Engineer: The target is a response regulator from Azospirillum: MPIHVLLAEDEALVAMAVEDLLTDAGYRVTVARNGLEALDAFSRDPADLLVTDVRMPGLDGLGLTERLREMRPSLPVVVMTGHMLTSMVVVTPSAAKTTIFMKPVPSVQLLEAVEASLPREGDGALAAVEESAGHGRSEADTRH

The starting design is an 85-residue minibinder: MSKAARIVARYDELYLRVIIEMPNYKEAQKEFVKNIMELRKKVSLKEFLDYVRIMMELLKQFENEATKELLKMLEEIYEKYKKEQ

Folding the sequences together gives this model.
Amino acid sequence: MPIHVLLAEDEALVAMAVEDLLTDAGYRVTVARNGLEALDAFSRDPADLLVTDVRMPGLDGLGLTERLREMRPSLPVVVMTGHMLTSMVVVTPSAAKTTIFMKPVPSVQLLEAVEASLPREGDGALAAVEESAGHGRSEADTRH
Amino acid sequence: MSKAARIVARYDELYLRVIIEMPNYKEAQKEFVKNIMELRKKVSLKEFLDYVRIMMELLKQFENEATKELLKMLEEIYEKYKKEQ
Repeated sequence: MPIHVLLAEDEALVAMAVEDLLTDAGYRVTVARNGLEALDAFSRDPADLLVTDVRMPGLDGLGLTERLREMRPSLPVVVMTGHMLTSMVVVTPSAAKTTIFMKPVPSVQLLEAVEASLPREGDGALAAVEESAGHGRSEADTRH
Repeated sequence: MSKAARIVARYDELYLRVIIEMPNYKEAQKEFVKNIMELRKKVSLKEFLDYVRIMMELLKQFENEATKELLKMLEEIYEKYKKEQ
């Protein structure tokens, strides 16, 4: 059974490119055009991982993350943002991993983040702590 | 030409088109090359060489200094790994 990724992205070309990349890597992908569609899609067909843009009309990516984690507290999330909100990106402490990228994200970094975020992150992996280590956009090896 | 290489290159074209317009494109190019070298670890040698060739062909379509320098770096990478076949 392939790992199910929910992709929340409102730019069609970007969504298609990310979907193709992840599908070729062996993931099952559901695409949503905004946060409200993503929330609805997750309720009908829960995903193992969320890939989301931050800025979307209606429910934004951080709000979407909070809502989905109410249903699945351990849901890993990869955030792609047009503006890095390094000091302002706050996630509830949890076992769930949050990885944050400045767009554009190179294919290798996106694939590594998705792979690294899969369910082997134990309960003590606080996503905010990992993101606050002062790293730029190289999340696969957070050693800046 | 391998399917995986085409898919990854199509995705990375989005990345490339942004970084060649950046004021700090030299730093962005170094990061791109670093990511290409990481890709080598995840795909076969044939897939890697196909990917690099596709990116070189894409870069030849642009006519600016940013793409010429990056193209030279990719040509060096291509020749290095072609010898490992």

How does it sit?

Analyst: Its first helix lays Y11 against the target's A17, V18 and L21, and Y15 along the target's P104–P106 loop. Its second helix meets the target around V108 and E112. Every structure and binding verdict here comes from computation rather than experiment.

Engineer: Binder I7 rests on the target's D20 and D24. Tell me what I7T does to affinity.

Analyst: It raises predicted affinity greatly. Threonine keeps both contacts and adds a hydrogen bond to D24, so a small polar residue probably suits this acidic patch. This design becomes the parent, the base for further replacements.

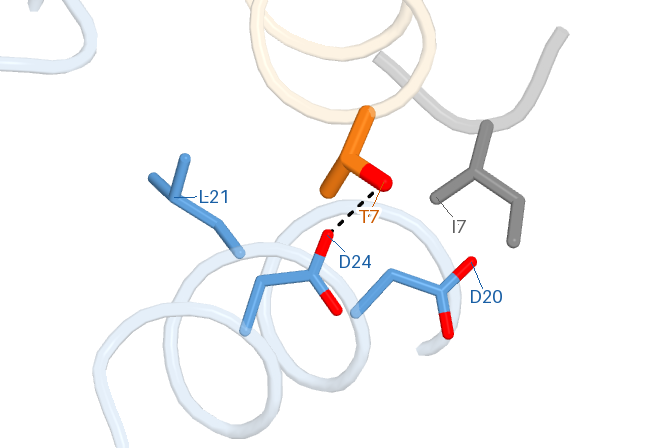
I7T beside target D20, L21 and D24, with the old side chain gray, the new one orange and target residues blue. These views use one predicted model apiece and draw its polar contacts as dashes; the discussion ignores those that don't recur across predictions.

Engineer: Binder V8 touches target L21, while E31 has no steady partner in the parent. Would V8I with E31A be preferred?

Analyst: Yes, it is predicted to bind better, and both carry forward. I8 reaches target L111, and A31's backbone hydrogen-bonds to target Q109. Either could explain the gain.

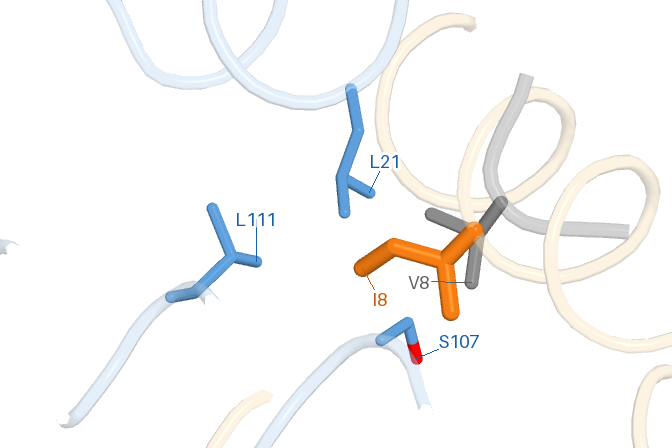
V8I with target L21, S107 and L111.

Engineer: Binder E38 sits near the target's like-charged E112, and L39 touches target V108. Would E38K with L39V bind less well?

Analyst: Yes, less well in the prediction, so the parent stays. K38 makes a salt bridge with E112, but V39 only grazes the target. Losing leucine's reach may outweigh the new charge pair, though the two effects aren't separated.

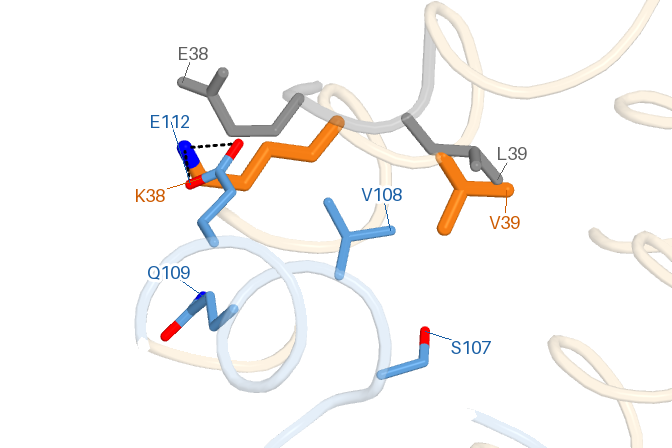
E38K and L39V with target S107, V108, Q109 and E112.

Engineer: Binder Y15 covers target P104, V105 and P106, and A31 bonds to target Q109. Assume Y15A and A31E are introduced. Is binding predicted to drop?

Analyst: Yes, steeply. No reliable bound arrangement emerges, so there are no new contacts to read. Stripping the ring from the target's loop is a plausible cause, but A31E may contribute.

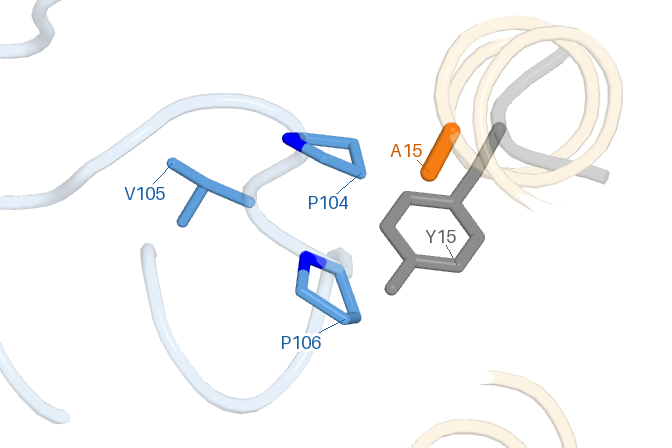
Y15A with target P104, V105 and P106.

Engineer: At that same loop contact, classify Y15F alone: affinity-enhancing, affinity-reducing or neutral?

Analyst: Strongly affinity-reducing, as modelled. Phenylalanine touches the same three residues, so the contacts don't explain the loss. Tyrosine's hydroxyl seems to matter even without an evident partner.

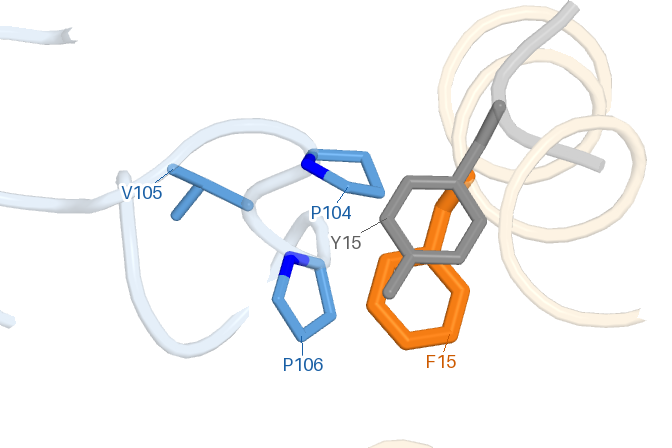
Y15F with target P104, V105 and P106.

Engineer: Binder D12 hydrogen-bonds to both the backbone and side chain of target S107. Does D12H help or hurt?

Analyst: It hurts predicted binding badly, leaving the binder's placement uncertain. A short carboxylate is well suited to accepting hydrogen bonds at the start of a helix, where S107 lies, and a bulkier histidine probably cannot copy that geometry.

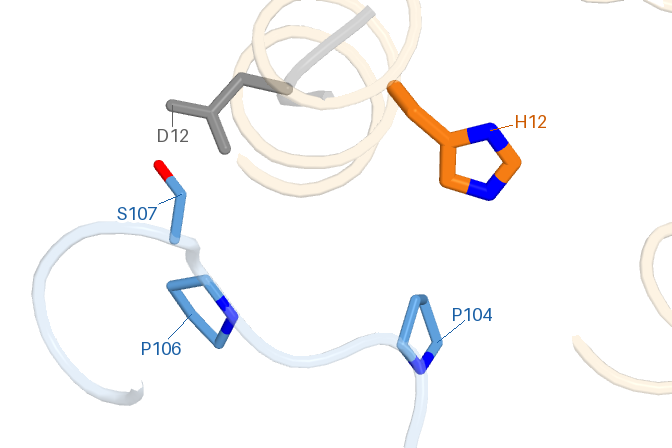
D12H with target P104, P106 and S107.

Engineer: Binder T7 bonds to target D24, and N35 to the backbone of target S107 and V108. What do T7Y and N35Y together do to affinity?

Analyst: They lower predicted affinity sharply, and no convincing complex forms. Both put large rings where small polar groups make close hydrogen bonds, so crowding at either site could be responsible.

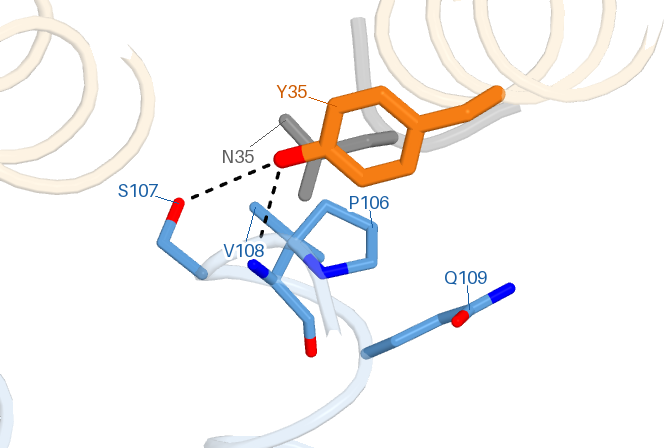
N35Y with target P106, S107, V108 and Q109.

Engineer: Binder K3 and K42 pair with target D24 and E112, Y11 bonds to target V105's backbone, and Y15 covers the loop. Would a design with K3H, Y11F, Y15W and K42R be preferred?

Analyst: No, the parent is expected to bind far better. F11 loses the backbone bond, and H3 trades its salt bridge for a hydrogen bond. W15 gains a bond to target P104's backbone, and R42 pairs with target E115. The losses may outweigh the gains, but no single replacement can be blamed.

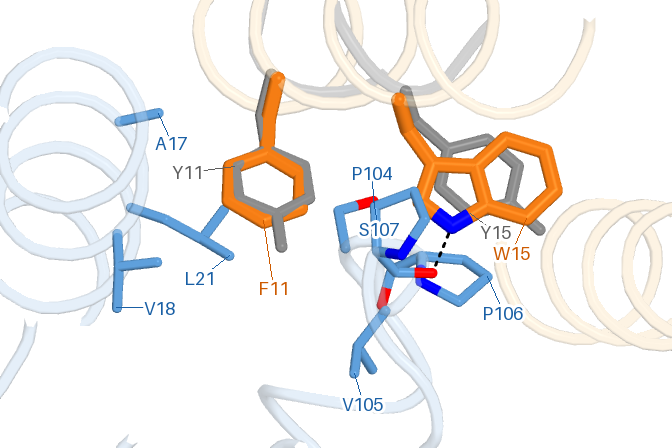
Y11F and Y15W with target A17, V18, L21 and P104 through S107.

Engineer: Take binder Y15 on the loop and A31 by target Q109 again. Would Y15S with A31E bind less well?

Analyst: Yes, far less well by prediction. S15 reaches only P104 of the target's loop, and E31 hardly meets Q109. Reduced loop coverage is a likely factor, alongside the lost bond at binder position 31.

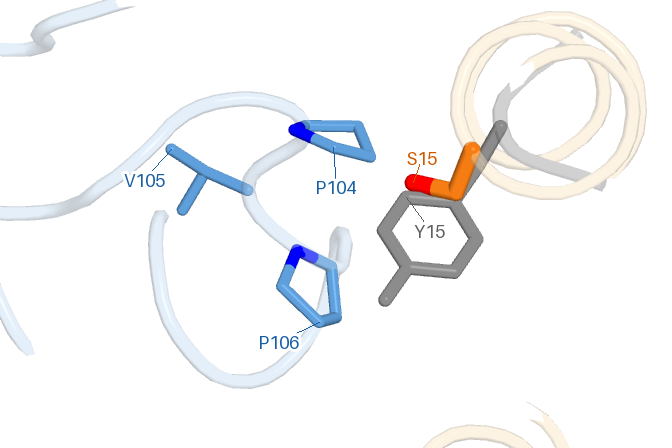
Y15S with target P104, V105 and P106.

Engineer: Binder I19 just brushes target P104. With I19H, is binding predicted to drop?

Analyst: Yes, by a lot. H19 settles against P104, but binder M22 loses its contact there, and binder K3 no longer rests on target D24. Histidine may disturb its neighbours' fit more than it adds.

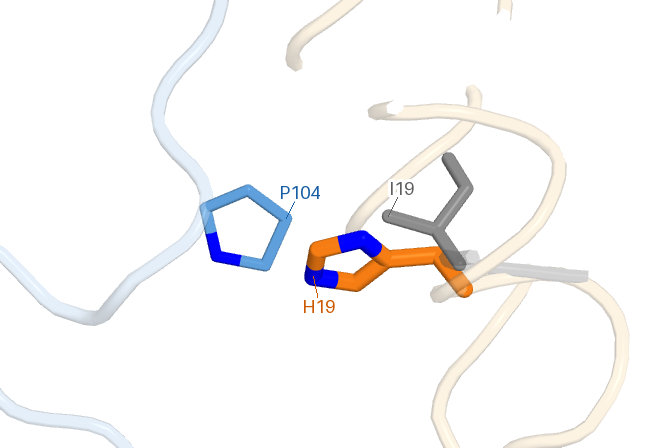
I19H with target P104.

Engineer: Binder I8 touches target L111, Y11 bonds to target V105, and I19 and E38 lie near target P104 and E112. How would you classify I8P, Y11F, I19E and E38R together?

Analyst: Strongly affinity-reducing in the prediction, with no dependable placement. Proline may disrupt the first helix, and phenylalanine lacks the bonding hydroxyl, but the four effects can't be untangled.

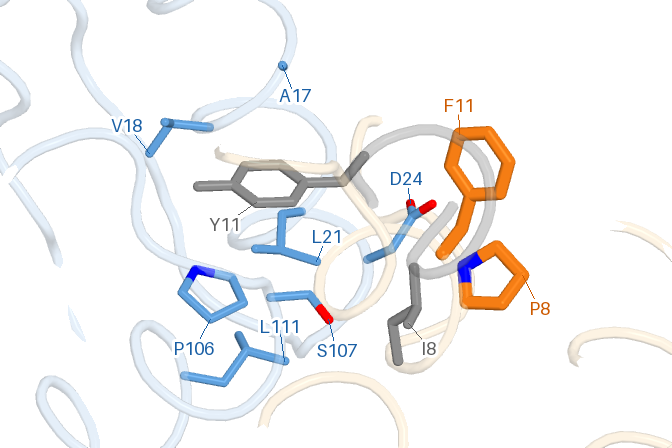
Y11F and I8P, laid onto the parent's pose, with target residues including L21, P106 and L111.

Engineer: Binder K3 pairs with target D24, I20 has no steady contact, K34 skims target Q109, and E38 faces target E112. Do K3R, I20V, K34E and E38L help or hurt?

Analyst: They help predicted binding, and all four enter the parent. R3 keeps the salt bridge, while V20 and E34 still make little or no contact. L38 lies against target V108 and E112. Exchanging charge repulsion for nonpolar contact is a plausible reason, though E38L isn't isolated.

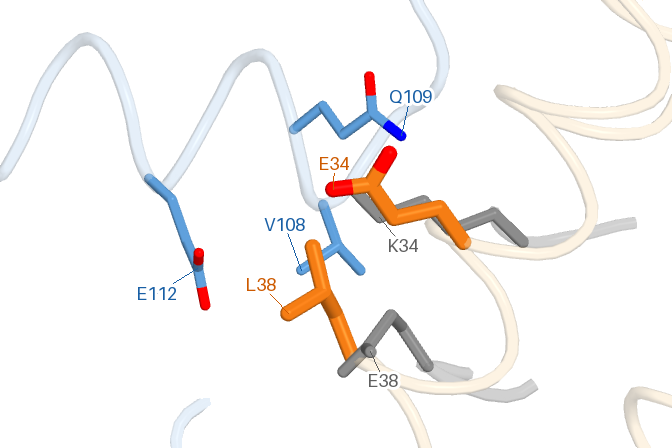
E38L and K34E with target V108, Q109 and E112.

Engineer: Binder Y11, D12 and A31 bond to target V105, S107 and Q109 respectively, and L38 touches target V108. Tell me what Y11L, D12E, A31P and L38H do to affinity.

Analyst: They lower computed affinity greatly, and the binder finds no clear seat. Several hydrogen bonds are at risk together, and proline may distort the second helix.

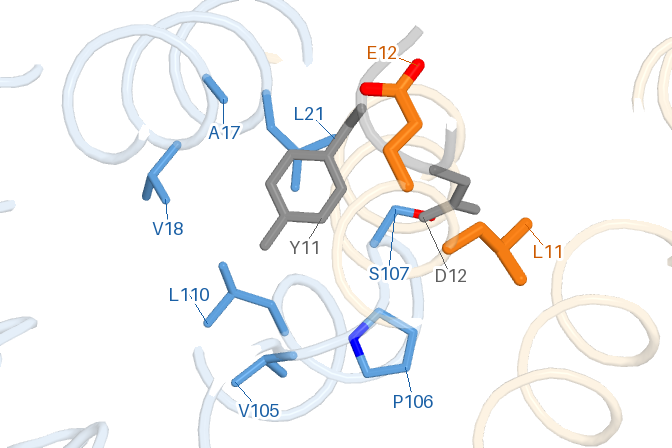
D12E and Y11L, laid onto the parent's pose, with target residues including L21, V105 and S107.

Engineer: Binder R3 and T7 hold target D24, I8 touches target L111, and N35 bonds to the target's backbone from S107 to Q109. Would R3Y, T7D, I8V and N35A be preferred?

Analyst: No, predicted binding strongly favors the parent. The binder shifts, with Y3 moving to target L111 and E112, and V8 to target S107. D7 puts negative charge beside D24, and A35 loses the backbone bonds. Either might encourage the shift.

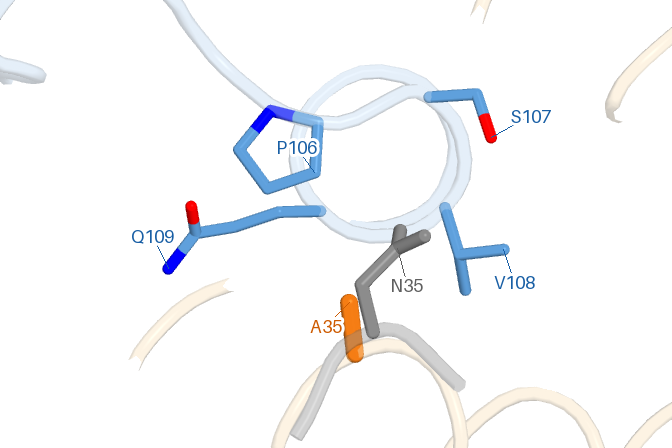
N35A with target P106, S107, V108 and Q109.

Engineer: Besides bonding to target V105, binder Y11 touches target A17, V18, L21, P106 and S107. Would Y11H bind less well?

Analyst: Yes, much less well as modelled. Histidine keeps the hydrogen bond but loses A17 and V18. That suggests the bond alone is insufficient without the larger ring's nonpolar contact.

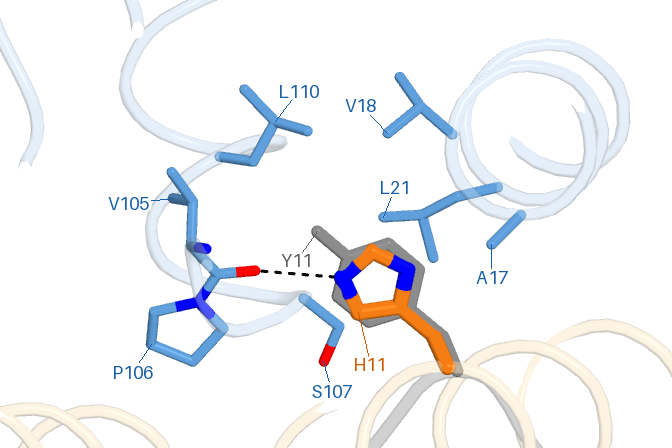
Y11H with target residues including A17, V18, L21 and V105.

Engineer: Binder R3 and T7 engage target D24, Y11 fills that nonpolar patch, and M22 touches target P104. Assume R3I, T7I, Y11L and M22E. Is binding predicted to drop?

Analyst: Yes, severely, with no trustworthy arrangement to inspect. Likely contributors are the removal of D24's polar partners, the missing tyrosine ring and a new charge beside P104.

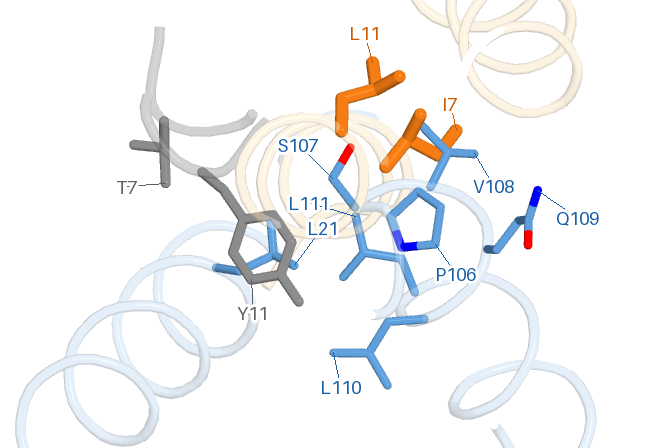
Y11L and T7I with target L21 and P106 through L111.

Engineer: Binder Y15 still covers target P104 to P106. How would you classify Y15F in this parent?

Analyst: Affinity-reducing again by prediction, though less severely than before. The ring keeps the same loop contacts, so the preference for tyrosine remains unexplained.

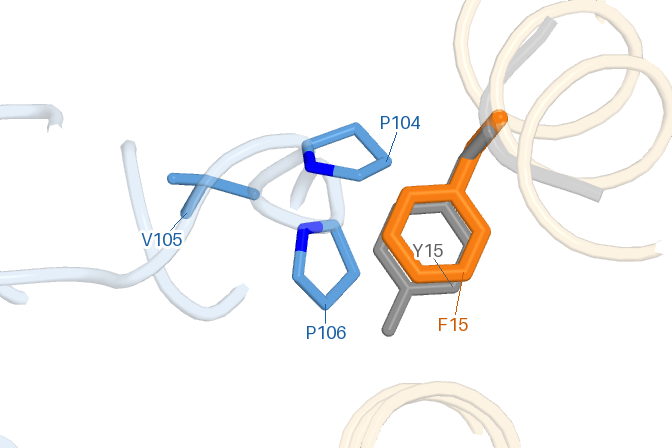
Y15F with target P104, V105 and P106.

Engineer: Which design comes out best overall?

Analyst: The one carrying K3R, T7 from I7T, V8I, I20V, E31A, K34E and E38L. Its interface is modelled with confidence, and it is predicted to bind far better than the start.

Its sequence is: MSRAARTIARYDELYLRVIVEMPNYKEAQKAFVENIMLLRKKVSLKEFLDYVRIMMELLKQFENEATKELLKMLEEIYEKYKKEQ

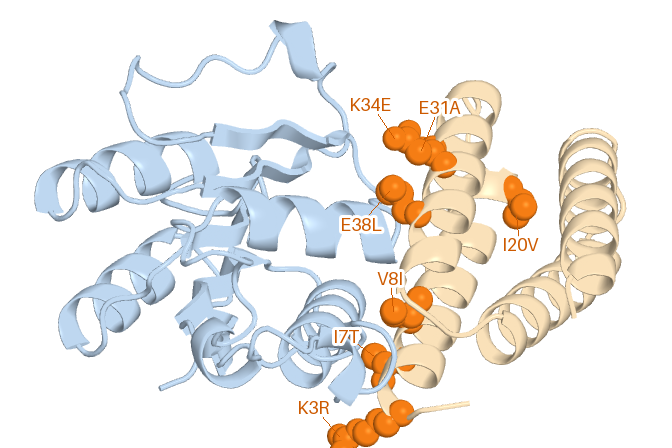
The whole final complex, with the target pale blue, the binder pale orange and side chains that differ from the start as orange spheres.

Engineer: What does this target want from a binder?

Analyst: The predictions favor tyrosine at binder position 11, joining nonpolar contact to a backbone hydrogen bond, and tyrosine at 15, covering the target's loop. They favor the binder's short polar D12 and N35 against the target's helix start at S107. Near target D24, they prefer threonine at binder position 7 and appear to suit a positive residue at 3. Nonpolar binder residues at 8, 38 and 39 fit the target's L111 and V108, although that evidence comes from combined replacements.

They disfavor histidine at binder positions 11, 12 and 19, and even phenylalanine at 15. Less certainly, they argue against prolines in the helices, large rings at 7 or 35, and acidic side chains facing the target's D24 or E112.